# A minibinder against an HTH hxlR-type domain-containing protein from Actinomycetes

Target sequence: MAARGGCKAVVADKWSMRVVSDLGAGPRRFTDLKRGLEGISQRMLTVTLRSLERDGIVTRTVLQVMPPNVTYELTPMGTAMLEAATPLLRWSTDYLPRITEARADYDARPGD

Starting binder: SEREDRDTLQDVGVYAEELPVEQVKKLARGARQEMLQAKDPKEKKKYRRSWRLYLMIAAKKERNQ

All structures and binding outcomes here were predicted, and none was measured experimentally.

## The contacts around target M66 and P68

The modeled complex suggested that Y15R and L27R, made together, greatly loosened binding relative to the starting design. In helix 1 of the binder, Y15 had rested against target R60, V62, P68 and V70, while L27 in helix 2 had touched P68. The mutant could not be placed on the target with confidence. Two positive charges probably suited this largely nonpolar patch poorly, although their effects could not be separated. Neither change was kept.

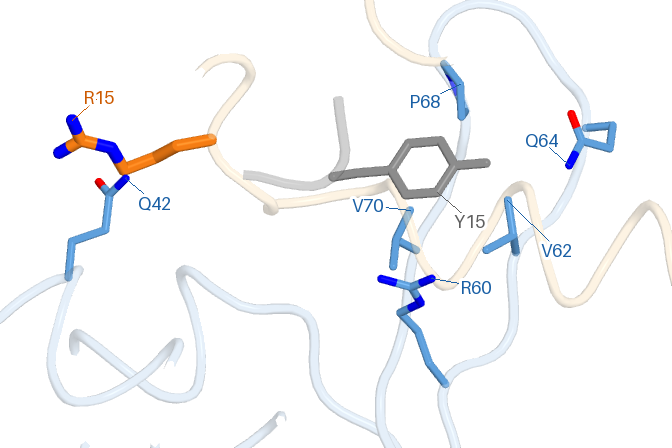
Y15R, overlaid on the earlier pose near target R60, V62, P68 and V70, with the old side chain gray, the new one orange and target residues blue. These views use one predicted model apiece and draw its polar contacts as dashes; the text follows the consensus of the predictions, so the two can differ.

The E34R mutant was predicted to be an equivalent binder and was set aside. Arginine lay against target M66 from helix 2, as glutamate had, suggesting that the contact relied on the side chain's carbon stem more than its charge. Elsewhere, binder T8 reached target P67, and binder E4 lost its salt bridge to target R29.

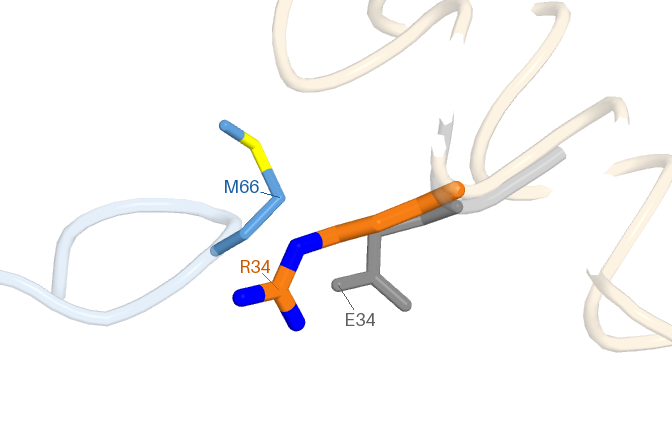
E34R beside target M66.

Introduced into helix 3, Y47F improved the predicted affinity. Both rings touched target M66, so the contacts alone did not explain the gain. Phenylalanine lacks tyrosine's hydroxyl, a polar group that may have been costly to bury beside a methionine. This mutant became the best design so far.

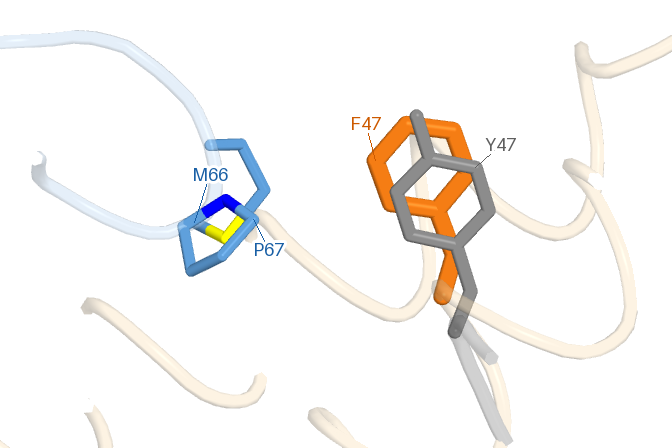
Y47F with target M66 and P67.

## Helix 1 and its neighbors

For Q10L with Y15A, the computed verdict was a loss. Binder Q10 had touched target T31 and hydrogen-bonded to Q42; leucine lay against F30, T31 and Q42 but could not form that bond. Alanine at binder position 15 touched target P68, N69 and V70, falling short of R60 and V62. The binder shifted, and its E4 and D7 lost salt bridges to target R29. Removing the large ring may have let the helix slide, but neither change was isolated, and both were dropped.

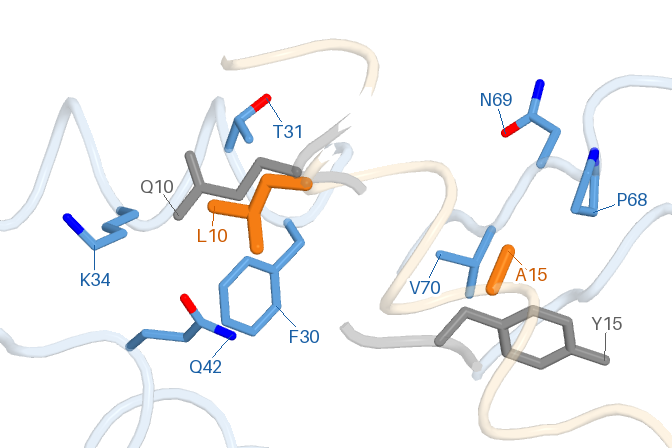
Y15A and Q10L among target F30, T31, Q42, P68, N69 and V70.

The Q10D form was predicted to grip the target far less tightly and was discarded. Aspartate only grazed target T31 and made no hydrogen bond to Q42, and the salt bridge from binder D7 to target R29 disappeared. A short, charged side chain probably could not fill this space, and it crowded more negative charge beside binder D7 and D11.

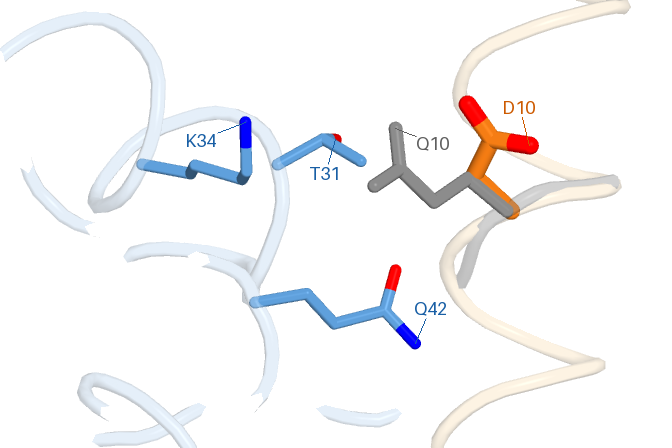
Q10D near target T31, K34 and Q42.

Modeling suggested that L27F left binding about the same as in the best design so far. The ring kept leucine's contact with target P68 and extended to M66. There was apparently room for a larger nonpolar group, but little reward for it, and leucine stayed.

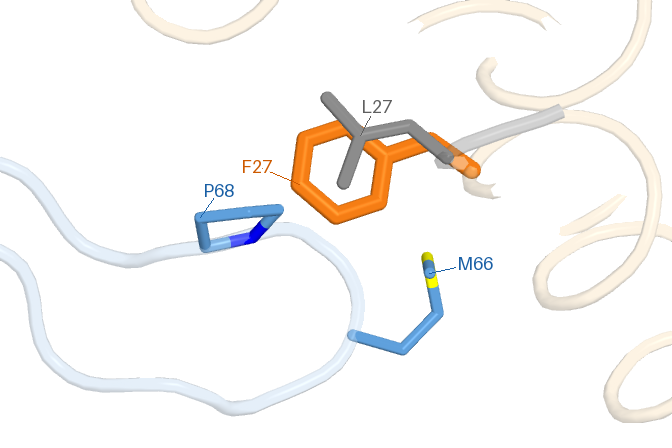
L27F beside target M66 and P68.

The R3K mutant, altered near the start of helix 1, was a predicted impaired binder. Lysine, like arginine, sat close to the positive charge of target R35, so the likely repulsion remained. Binder D7 lost its salt bridge to target R29, but the contacts at position 3 offered no clear explanation. Arginine was retained.

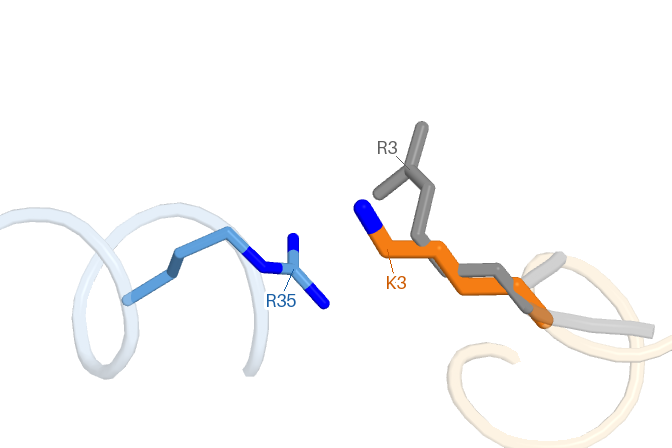
R3K near target R35.

Introduced together, Y15M and E18Q severely compromised the predicted affinity. Methionine still touched target V62, P68 and V70 but missed R60. Glutamine gave up the salt bridge from binder E18 to target R50 and only brushed T46, R50, R60 and Y72. Binder L27 also came away from target P68. The missing ring, the missing charge or both could have been responsible, and the pair was dropped.

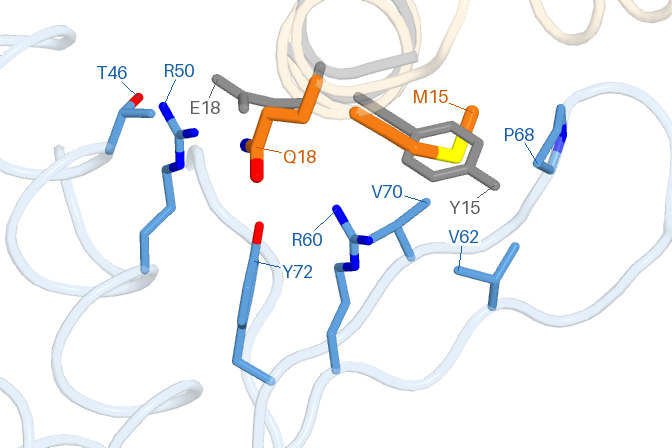
Y15M and E18Q among target T46, R50, R60, V62, P68, V70 and Y72.

## Around the target's M66–P68 loop

For S50L in helix 3, the computed verdict was a gain. Serine had scarcely reached target P67, whereas leucine settled against it. A proline ring offers a nonpolar surface, which the larger hydrocarbon side chain probably covered better. Binder T8 replaced V12 as another partner of P67, and binder Q10 gained contact with target F30. The best design so far now carried Y47F and S50L.

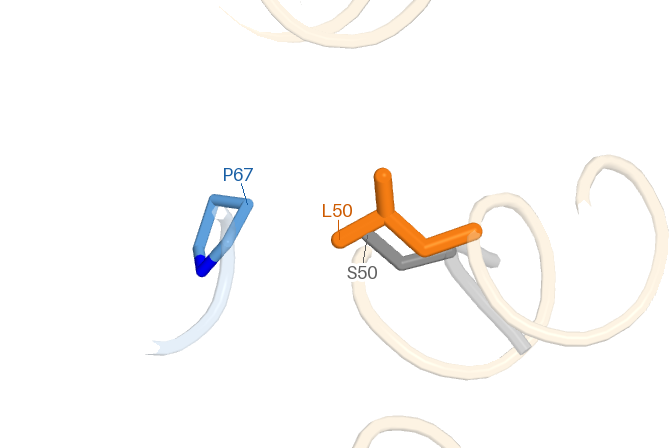
S50L beside target P67.

The form bearing D7F and L27Y was predicted to grip the target less tightly. Binder D7 had touched target T31 and formed a salt bridge with R35; phenylalanine lost both and lay against P67 instead. Tyrosine at binder position 27 kept target P68, added M66 and hydrogen-bonded to Q64. Since a ring at 27 had been tolerated before, the lost aspartate was the likelier cause, though it was not tested alone. Neither change was adopted.

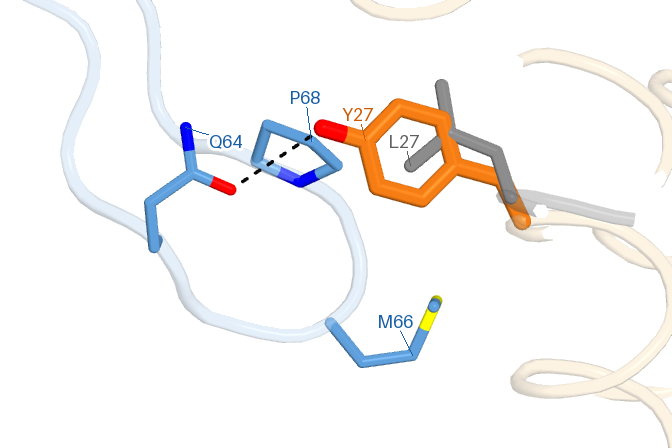
L27Y with target Q64, M66 and P68.

The model suggested that E34K did not appreciably alter binding. Lysine touched target M66 just as glutamate and arginine had, again implying that charge mattered little there. The best design so far stayed as it was.

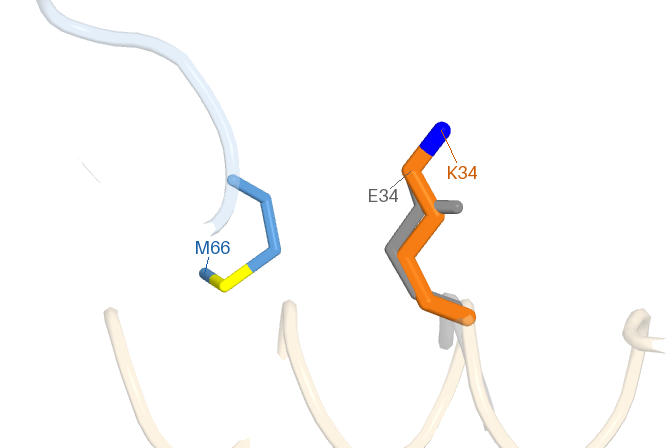
E34K beside target M66.

The mutant combining E34K with K46F was predicted to be an improved binder. Binder K34 again lay against target M66. In helix 3, K46 had made no lasting contact, but phenylalanine reached target P67. Binder F47 now touched P67 too, and binder V12 met P68, although Q10 lost contact with target F30. Because E34K alone had been neutral, the gain most likely came from the new ring helping to enclose the proline. Both changes were carried forward.

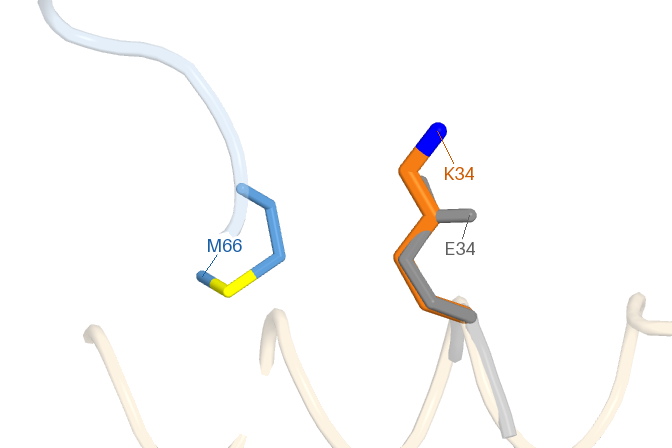
E34K, one of this mutant's two changes, beside target M66.

Introduced into helix 3, E43K conserved the predicted affinity. Neither side chain held a contact with the target, so the reversed charge presumably had no partner to attract or repel. It was not kept.

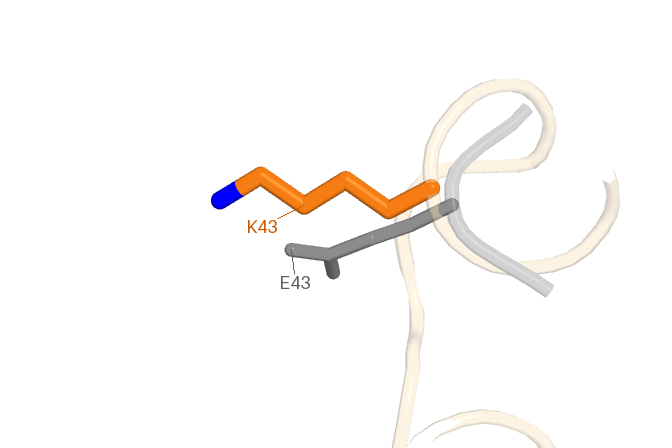
E43K, with no target residue close enough to be drawn.

For F46E, the computed verdict was a loss. Glutamate abandoned target P67, and binder V12 and L27 both lost P68. Binder D11 also lost a hydrogen bond to the backbone of target F30, while binder L50 gained contact with M66. With lysine and glutamate both failing to engage the proline, position 46 appeared to need a nonpolar surface rather than either charge. F46 stayed.

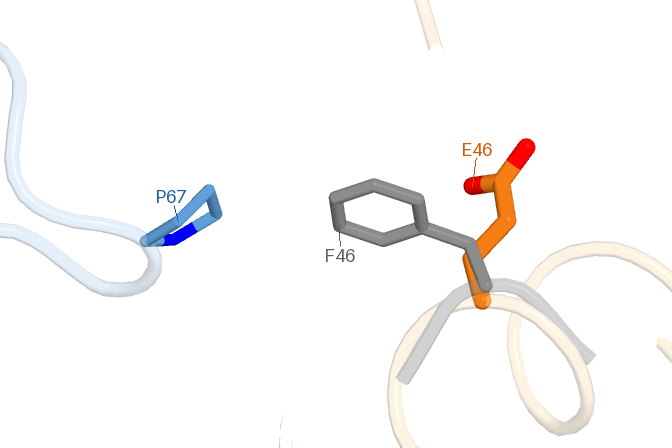
F46E near target P67.

## Along the binder's three helices

The Y15N form was predicted to grip the target far less tightly and was rejected. Asparagine kept none of tyrosine's contacts with target R60, V62, P68 and V70. This single change isolated position 15, and it agreed with the earlier double mutants carrying arginine, alanine or methionine there. A broad aromatic ring seemed necessary to span the patch.

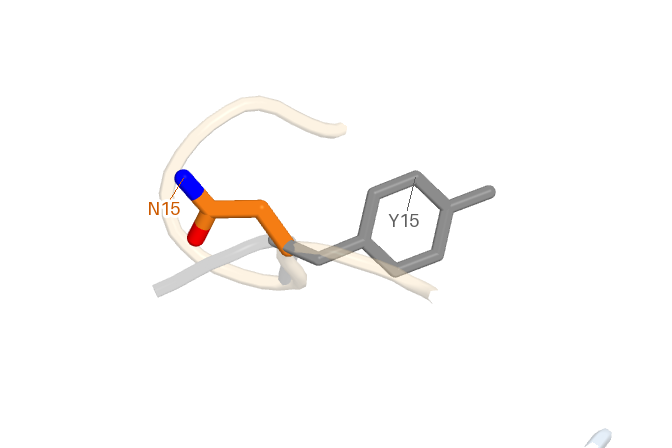
Y15N, with the old binder overlaid on the new pose and no target residue close enough to be drawn.

The modeled complex suggested that E17D left binding essentially unchanged. Neither acid at this helix 1 position engaged the target, so shortening the side chain probably cost nothing. Glutamate was retained.

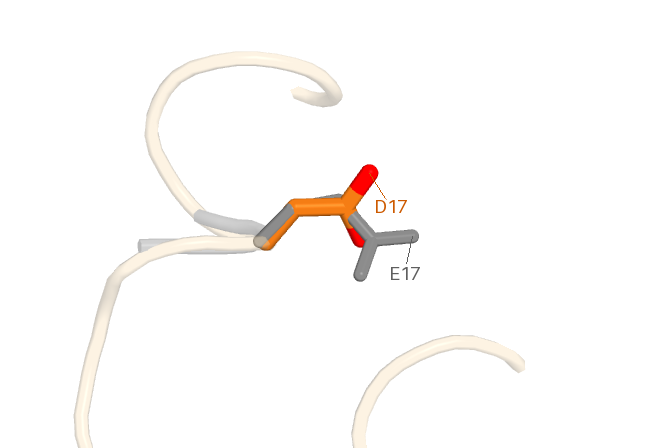
E17D, with no target residue near enough to be shown.

The Q33K mutant was a predicted equivalent binder and was set aside. This helix 2 position had no stable target contact before or after, which would explain why the added charge made little difference.

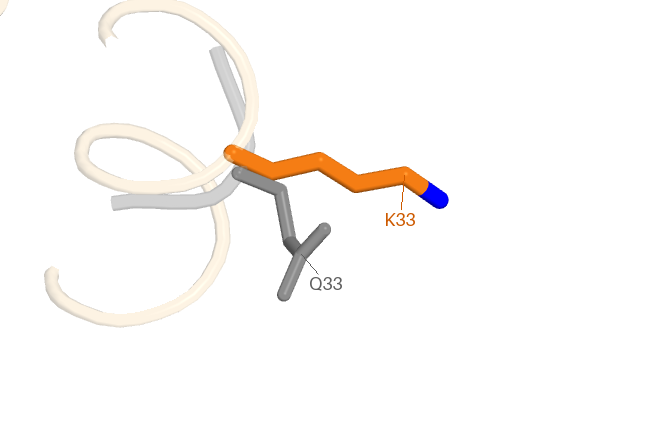
Q33K, with no target residue within drawing range.

Introduced into helix 1, E4K conserved the predicted affinity. Binder E4 had paired with target R29 in the starting design, but it had no persistent contact in the best design so far, and lysine made none either. That early salt bridge appeared dispensable. The change was not adopted.

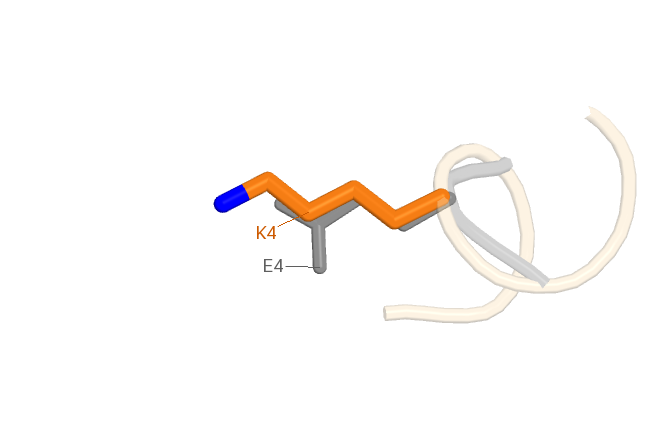
E4K, with no target residue close enough to be drawn.

For Q10L with Y54W, the computed verdict was neutral. Leucine kept contact with target T31 but lost the hydrogen bond to Q42. In helix 3, tryptophan lay against target M66 and P68, which tyrosine had only skimmed. Binder D11 lost its bond to the backbone of target F30, and binder V14 lost contact with Q42. A gain at one position may have offset a loss at the other, or both changes may have been harmless. Neither was kept.

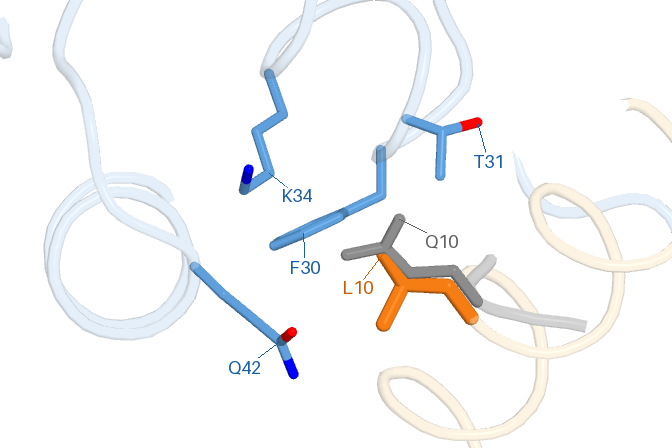
Q10L among target F30, T31, K34 and Q42.

## What the target wants from a binder

The best design overall carried E34K, K46F, Y47F and S50L. It was predicted to bind far better than the starting design, with a confidently modeled interface.

Final binder: SEREDRDTLQDVGVYAEELPVEQVKKLARGARQKMLQAKDPKEKKFFRRLWRLYLMIAAKKERNQ

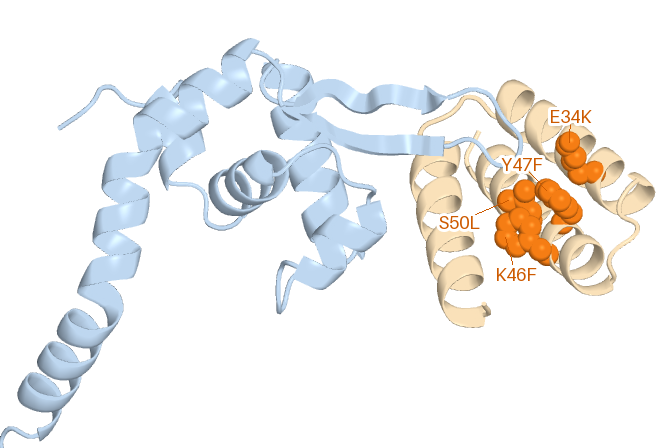
The final complex, with the target pale blue, the binder pale orange and side chains that differ from the start as orange spheres.

The predictions favored nonpolar side chains around the target's M66–P68 loop. Binder F46, F47 and L50 gathered on P67, with F47 also covering M66, and T8, V12 and L27 added contacts with the prolines. Position 27 accepted leucine or phenylalanine, and position 34 accepted long side chains of either charge.

On helix 1, the predictions favored keeping the aromatic Y15 across target R60, V62, P68 and V70, and V14 against F30 and Q42. Binder Q10 reached target T31 and Q42, with leucine tolerated in one pairing. Binder D7, D11 and E18 supplied acids for target R35, R29 and R50, respectively, and D11 also hydrogen-bonded to T31 and the F30 backbone, although none of these acids was tested alone. Arginine was preferred to lysine at position 3, for unclear reasons.

The changes to avoid, by these predictions, were removing the ring at binder position 15, placing aspartate at 10 and putting a charge at 46. Pairs of changes that removed the acid at 7 or 18 also fared poorly. The changes tried at 4, 17, 33 and 43, which lacked steady target contacts, made little difference.